# Substitutions in a minibinder against a Dinoroseobacter DnaA N-terminal domain-containing protein

Target sequence: MATRMGQGAEVPQSNVVPLRPVPEVSRAGGLWPQVQLQLRDSYPAQFATWFSKLEEVDLEGGCLTLAAPSAFVAATVMRDFEGLLVSAARQVEPSIHRVVLQKP

Starting minibinder, 94 residues: SNSYRAQAAIIRDERGNAVYLRLYGREIRSGLPFSDDYQIRPDPSAPGGAYVVLPDGSRVAITMFMDFVRREMSDDYRRIKRAVERFYREVAAQ

A model of the two together, with the target as the first chain:
């Protein structure tokens, strides 16, 4: 339930939705499912709109590559949320220094 | 040729009323910049008077979508903007 307060985010409202129904994180999955849990906790509205739609493609050389369902989503996420995604990813894997989006 | 650029088509109901504007690309050989399929639908309550249905079915405000077009698809921007404005005029005339 801990909410990150370093991002200047909206009100950290836990009273909006209980987080009980968080889907299980795959143990065989890559880094991204773990990052998604943190993003869902910290930025639930942005997660529902943007980050829930992204899938891990590759992680190599400290660069996390994600797939987006459209060019619009890819461009918007990179423009508005790149720094937020890098920061969240680094909390799970400190060697990450870049997050990039590819279109399907 | 126009086959490598975004296309716009007004989709109409059985009475001929404009229902939404379809933006799509026709894929050509490698490097086609616009292959997604988007629907612009009027909504007087939305910012900019419309929303866009994305390929995954979700909705975003037309203002966010047009910012994306202006930045990422500048070659198509004026044409798409004109198509949207024409669509608005047709909807308003109904």
């Amino acid at each position: 339930m801990a909410t990150r307060m370093g991002q200047g985010a909206e009100v950290p409202q836990s009273n909006v939705v209980p987080l009980r129904p968080v889907p299980e994180v795959s143990r065989a999955g890559g880094l991204w499912p773990q990052v998604q849990l943190q993003l869902r906790d910290s930025y639930p509205a942005q997660f529902a709109t943007w980050f829930s739609k992204l899938e891990e493609v590759d992680l190599e050389g400290g660069c996390l590559t994600l797939a987006a369902p459209s060019a619009f989503v890819a461009a918007t996420v990179m423009r508005d949320f790149e720094g937020l995604l890098v920061s969240a990813a680094r909390q799970v894997e400190p060697s990450i220094h870049r997050v990039v989006l590819q279109k399907p | 040729s126009n086959s490598y650029r975004a296309q716009a088509a007004i989709i109409r109901d059985e009475r001929g009323n404009a229902v939404y504007l379809r933006l799509y690309g026709r894929e050509i050989r490698s490097g086609l910049p616009f292959s997604d399929d988007y629907q612009i639908r009027p909504d007087p309550s939305a910012p900019g008077g419309a929303y866009v249905v994305l390929p995954d079915g979700s909705r975003v405000a037309i203002t966010m979508f047009m910012d994306f077009v202006r930045r990422e698809m500048s070659d198509d921007y004026r044409r798409i903007k004109r198509a949207v404005e024409r669509f608005y005029r047709e909807v308003a005339a109904q």

The target is a DnaA N-terminal domain-containing protein from Dinoroseobacter. The site centres on a target helix carrying Ala71, Phe72, Ala75 and Arg79, with Pro69 and Ser70 in the preceding loop and Trp50 and Lys53 on another helix. The starting binder meets it with strands 3 to 5, a connecting loop and helix 1. All structures and effects described here are computed, and none is measured by experiment.

## 1. F68D

In the F68D variant, predicted recognition of the target is poorer. Binder Phe68, on helix 1, packs against target Ala71, Phe72 and Ala75, whereas the aspartate mutant has no reliable pose. A short, charged side chain probably cannot cover this nonpolar patch and is costly to bury there.

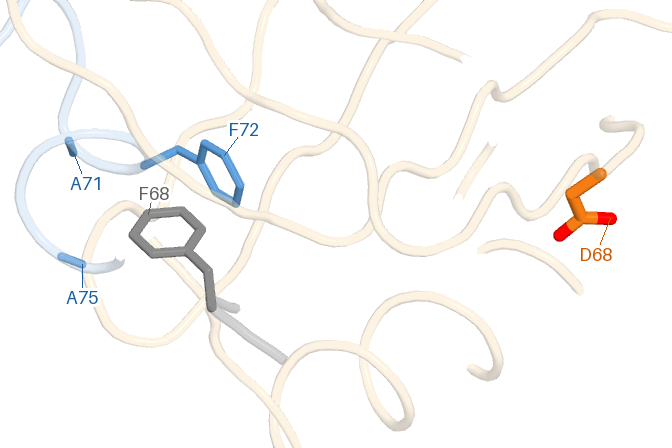
F68D beside target Ala71, Phe72 and Ala75, with the old side chain gray, the new one orange and target residues blue. Each close-up shows one of several predicted models, with close polar atoms joined by dashes; the description keeps to bonds found in a majority of the models.

## 2. R71Q

R71Q weakens predicted binding. Binder Arg71, on helix 1, rests against target Arg79 despite their shared positive charge. Glutamine removes that repulsion, yet the mutant cannot be placed with confidence, so the arginine may contribute more through packing than it costs in charge.

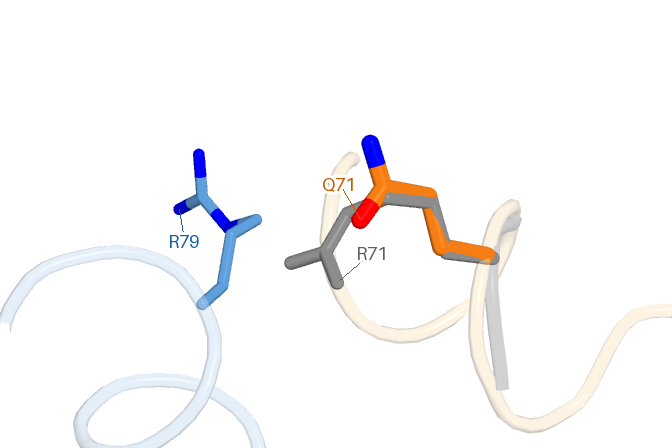
R71Q near target Arg79.

## 3. R71S

With R71S, predicted binding comes out weaker than for the running best, and the pose is again uncertain. Serine is much shorter than arginine and unlikely to reach target Arg79. Both neutral replacements lose ground, which suggests that the long arginine side chain is useful here.

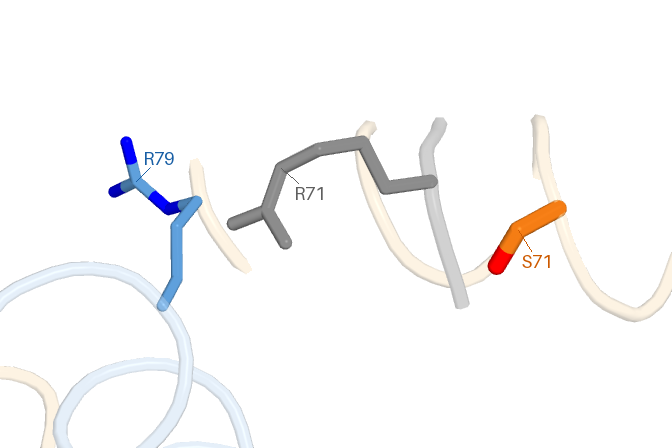
R71S near target Arg79.

## 4. F68L

In the F68L variant, modelled recognition is poorer, with no dependable pose. Leucine keeps binder position 68 nonpolar but lacks the broad, flat ring that covers target Ala71, Phe72 and Ala75. Hydrophobicity alone appears insufficient.

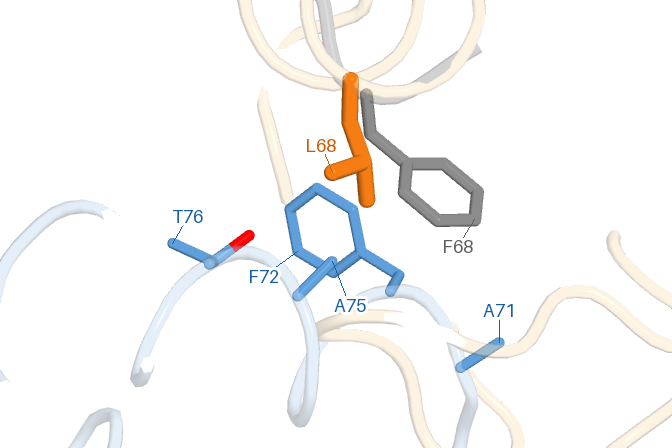
F68L beside target Ala71, Phe72, Ala75 and Thr76.

## 5. R29N

R29N greatly improves predicted binding, and the mutant becomes the running best. Binder position 29 lies in a loop and makes no persistent target contact as either arginine or asparagine. The contacts do not explain the gain; an effect on loop shape or overall charge is possible.

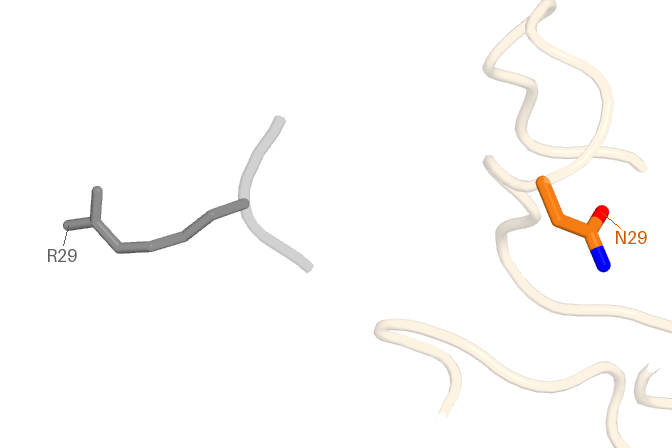
R29N, with no target residue close enough to be drawn.

## 6. P55I

With P55I, predicted binding comes out about equal to the running best. Binder Pro55, in a loop, packs against target Ser70, while isoleucine keeps no stable contact. Elsewhere, binder Tyr4 gains packing on target Ala71, and binder Val60 on target Trp50. Binder Tyr38 loses its hydrogen bond to the target Phe72 backbone, and binder Asp56 leaves target Pro69. These shifts may cancel out, and the proline stays.

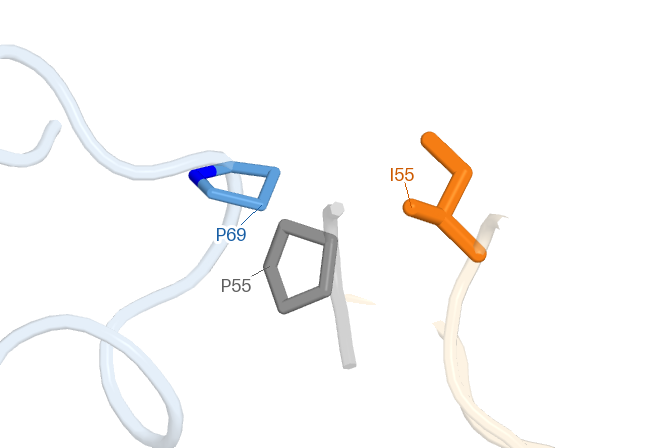
P55I near target Pro69.

## 7. Y38L

In the Y38L variant, predicted recognition is much poorer. Binder Tyr38, on strand 3, packs against target Phe72 and hydrogen-bonds to its backbone. Leucine has neither the ring nor the hydroxyl, and no reliable pose emerges. This mutant cannot show which loss matters more.

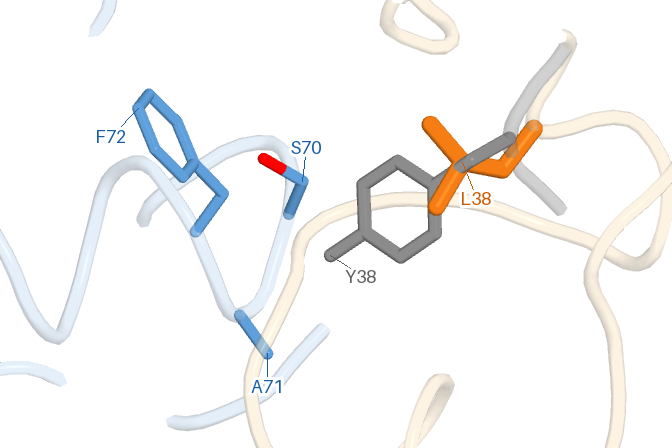
Y38L beside target Ser70, Ala71 and Phe72.

## 8. L32I

L32I sharply weakens predicted binding and leaves the pose uncertain. Binder Leu32 is a loop residue with no lasting target contact, so the contacts offer no explanation. Isoleucine branches closer to the backbone and might disturb the loop leading into strand 3.

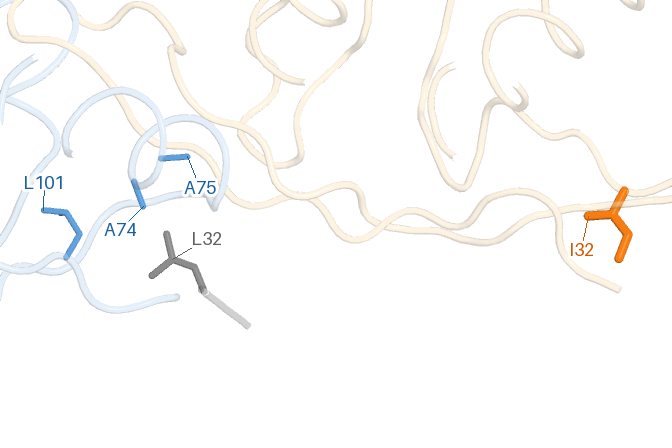
L32I with target Ala74, Ala75 and Leu101.

## 9. F68Y

With F68Y, predicted binding comes out far weaker than for the running best, and the mutant has no trustworthy pose. Tyrosine keeps the ring that packs on target Ala71, Phe72 and Ala75 but adds a hydroxyl. That group may lack room or a hydrogen-bond partner in this nonpolar patch.

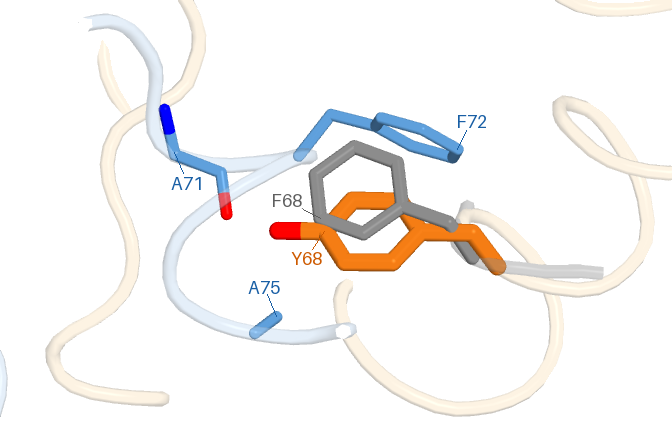
F68Y beside target Ala71, Phe72 and Ala75.

## 10. E72Q

In the E72Q variant, predicted recognition is better, and the substitution joins R29N in the running best. Binder position 72, on helix 1, packs against target Ala75 both before and after. A neutral amide is plausibly easier than a carboxylate to hold against an alanine.

The surroundings also shift, so the cause is uncertain. Binder Tyr4 gains contact with target Ala71, and binder Tyr38 loses its hydrogen bond to the target Phe72 backbone. Binder Met64 and Phe65 stop packing on target Trp50 and Phe72, respectively.

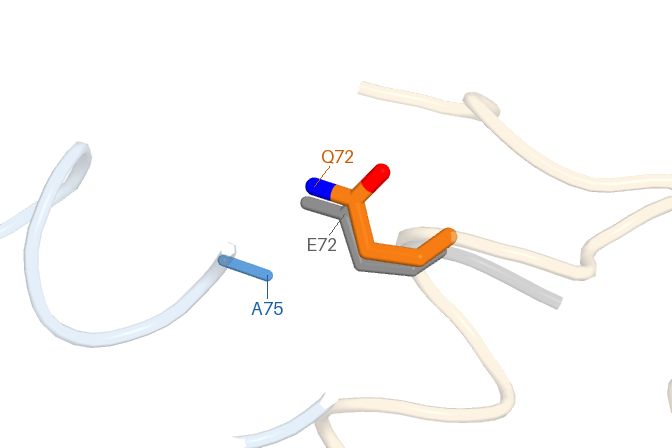
E72Q beside target Ala75.

## 11. D36N

D36N greatly weakens predicted binding. In the running best, binder Asp36 on strand 3 packs against target Ser70, hydrogen-bonds to the backbone of Ala71 and forms a salt bridge with Lys103. The asparagine mutant cannot be positioned reliably. Since the two side chains are similar in size, the lost negative charge is the likely cause.

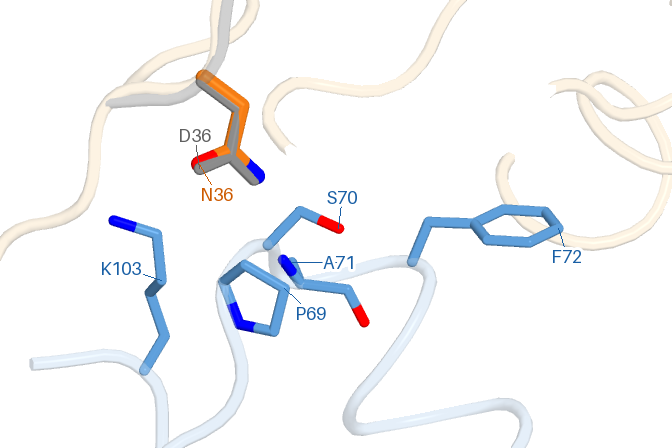
D36N among target Pro69, Ser70, Ala71, Phe72 and Lys103.

## 12. Y4E

With Y4E, predicted binding comes out much weaker than for the running best. Binder Tyr4, in a loop near the N-terminus, packs against target Ala71, while glutamate makes no consistent contact. An aromatic ring probably suits this small nonpolar residue better than a charge that favors water.

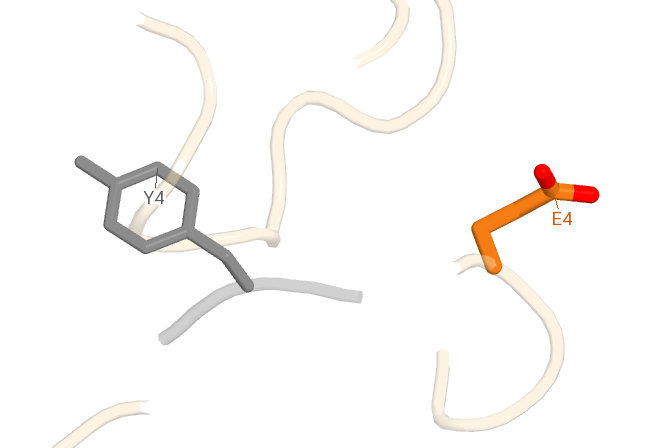
Y4E, with no target residue close enough to be drawn.

## 13. F68Y

In the F68Y variant, now made with E72Q present, predicted recognition is again much poorer. The phenylalanine's packing on target Ala71, Phe72 and Ala75 gives way to an uncertain pose. Neutralizing nearby binder position 72 does not appear to make the hydroxyl any more acceptable.

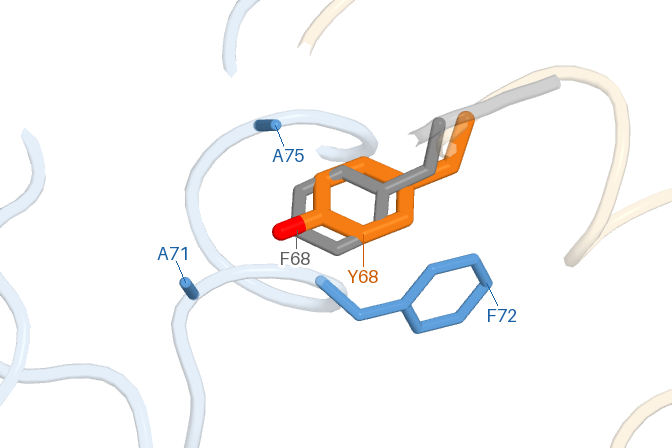
F68Y against target Ala71, Phe72 and Ala75.

## 14. S35V

S35V improves predicted binding and is carried forward with R29N/E72Q. Binder Ser35, on strand 3, only grazes target Lys103, whereas Val35 hydrogen-bonds to it through the binder backbone. The valine side chain cannot make that bond itself, but its preference for strand conformations may hold the backbone in a suitable position.

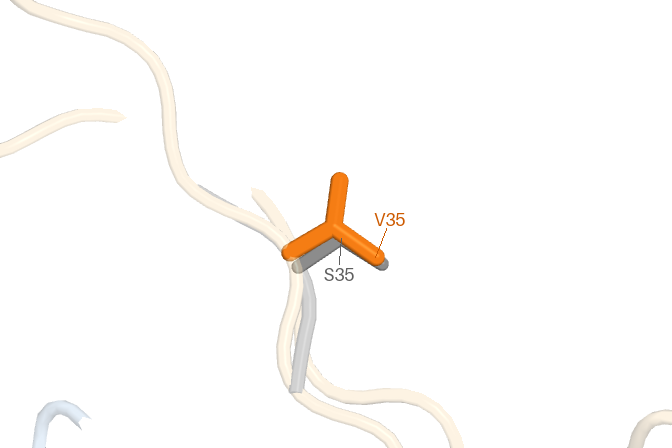
S35V, with no target residue close enough to be drawn.

## 15. L54A

With L54A, predicted binding comes out far weaker than for the running best. Binder Leu54, on strand 4, is among the nonpolar side chains packed around target Phe72. Alanine probably leaves a gap beside that ring, and the mutant finds no convincing pose.

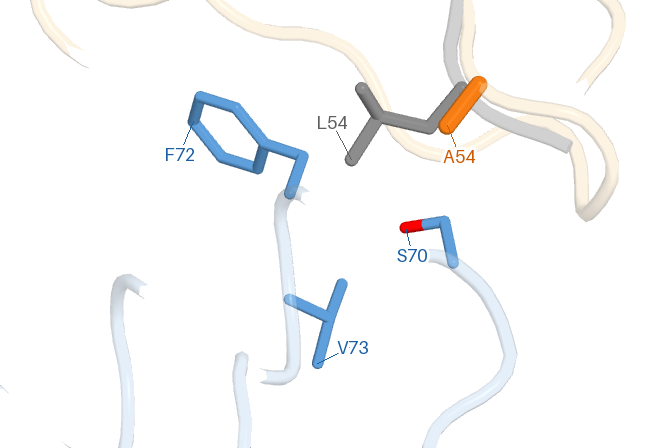
L54A beside target Ser70, Phe72 and Val73.

## 16. L54Y

In the L54Y variant, modelled recognition is much poorer, again without a reliable pose. Tyrosine is larger and more polar than leucine and may crowd target Phe72. Together with the alanine result, this suggests that binder position 54 needs a close fit.

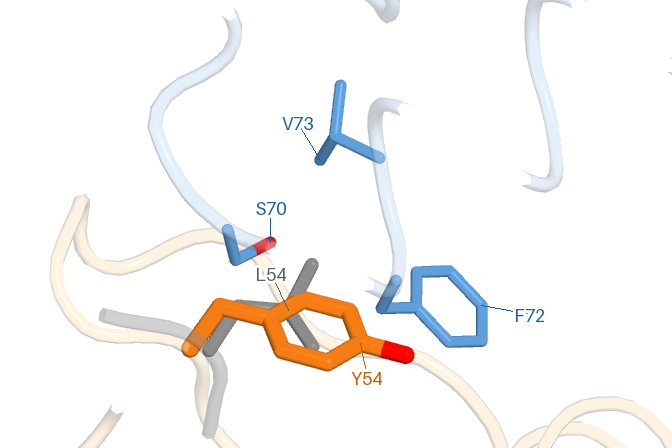
L54Y beside target Ser70, Phe72 and Val73.

## 17. D36Q

D36Q sharply weakens predicted binding, and the pose becomes uncertain. Binder Asp36 bridges target Ser70, the Ala71 backbone and Lys103. Glutamine is longer and, like asparagine, uncharged, which again points to the salt bridge with target Lys103 as important.

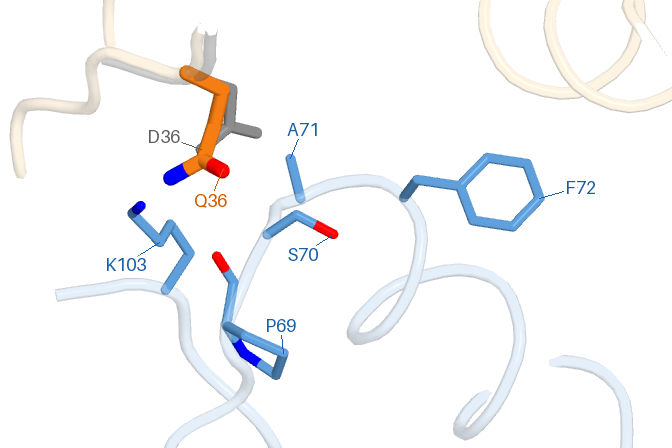
D36Q among target Pro69, Ser70, Ala71, Phe72 and Lys103.

## 18. S58D

With S58D, predicted binding comes out stronger than for the running best, and the substitution is kept. Binder Ser58, on strand 5, hydrogen-bonds to target Lys53. Aspartate forms a salt bridge with that lysine and also engages a loop near the target's N-terminus, packing on Val16 and Pro18 and hydrogen-bonding to the Leu19 backbone. The charge pairing and the wider interface plausibly both contribute.

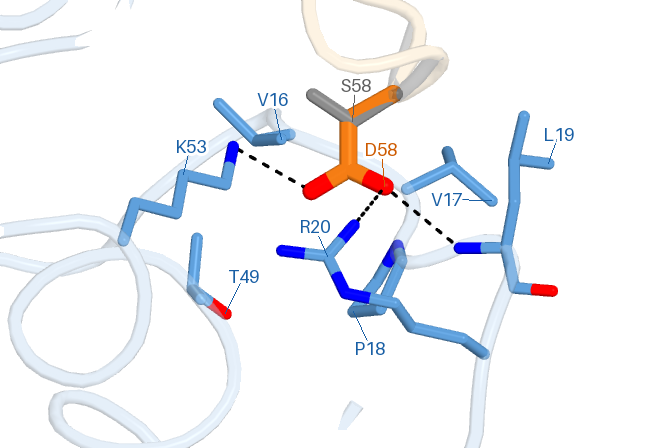
S58D with target Val16, Val17, Pro18, Leu19 and Lys53.

## 19. D36N

In the D36N variant, now made with S35V/S58D also present, predicted recognition is much poorer. This time a pose remains: binder Asn36 still packs on target Ser70 and hydrogen-bonds to the Ala71 backbone, but the salt bridge with Lys103 is gone. Binder Val35 also loses its bond to that lysine, and binder Phe34 and Tyr38 lose their packing on target Ala71 and Phe72, respectively. The charge at position 36 seems to anchor this whole stretch of the binder.

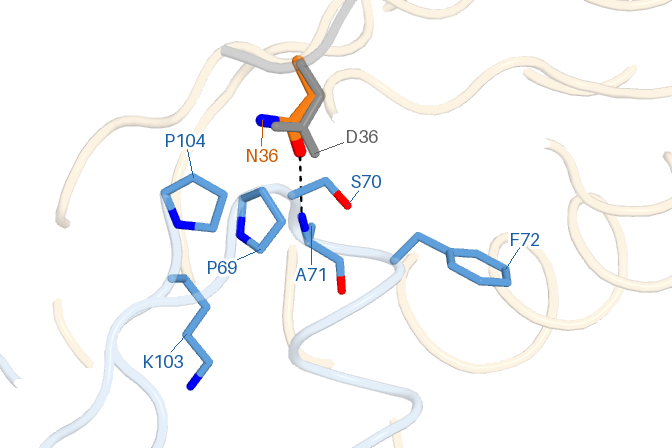
D36N among target Ser70, Ala71, Phe72, Lys103 and Pro104.

## The best design and what the target favors

The best design overall carries R29N/S35V/S58D/E72Q. Its predicted binding is far stronger than that of the starting design, and its interface is modelled with confidence.

Final sequence: SNSYRAQAAIIRDERGNAVYLRLYGREINSGLPFVDDYQIRPDPSAPGGAYVVLPDGDRVAITMFMDFVRRQMSDDYRRIKRAVERFYREVAAQ

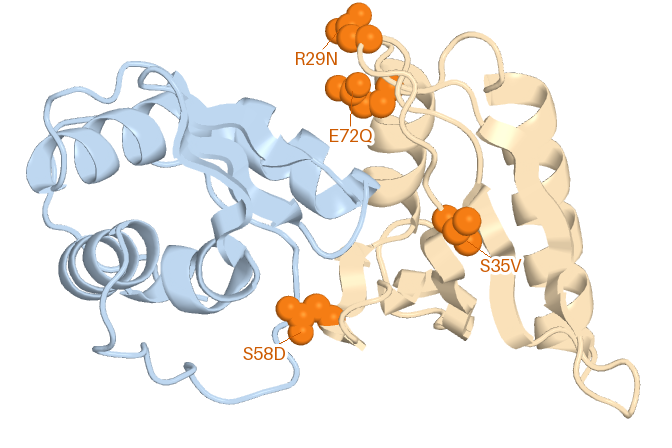
The final complex, with the target pale blue, the binder pale orange and side chains that differ from the start shown as orange spheres.

The predictions favor a closely fitted nonpolar surface around target Phe72, formed by binder Tyr38, Leu54, Val60, Met64 and Phe68. Among the residues tried, position 68 does best with phenylalanine, position 54 with leucine and position 38 with tyrosine. Binder Tyr4 and Phe34 add aromatic cover on target Ala71, and neutral Gln72 is preferred to glutamate beside target Ala75.

Around this core, the predictions favor aspartates facing the target's lysines: binder Asp36 for Lys103, and binder Asp58, alongside Asp56, for Lys53. Strand-forming Val35 is preferred where the binder backbone meets target Lys103. In the final model, binder Arg59 also makes a backbone-to-backbone hydrogen bond with target Val17, and binder Asp67 pairs with target Arg79, though neither position is varied.

The substitutions predicted to hurt are those that neutralize binder Asp36, shrink or enlarge Leu54, replace the rings at positions 4, 38 or 68, add a hydroxyl to Phe68, or swap Arg71 for a shorter neutral residue despite its like-charged neighbor. Binder Pro55 tolerates isoleucine. Loop positions without lasting contacts also deserve care, since the predictions strongly favor binder Asn29 over arginine and Leu32 over isoleucine.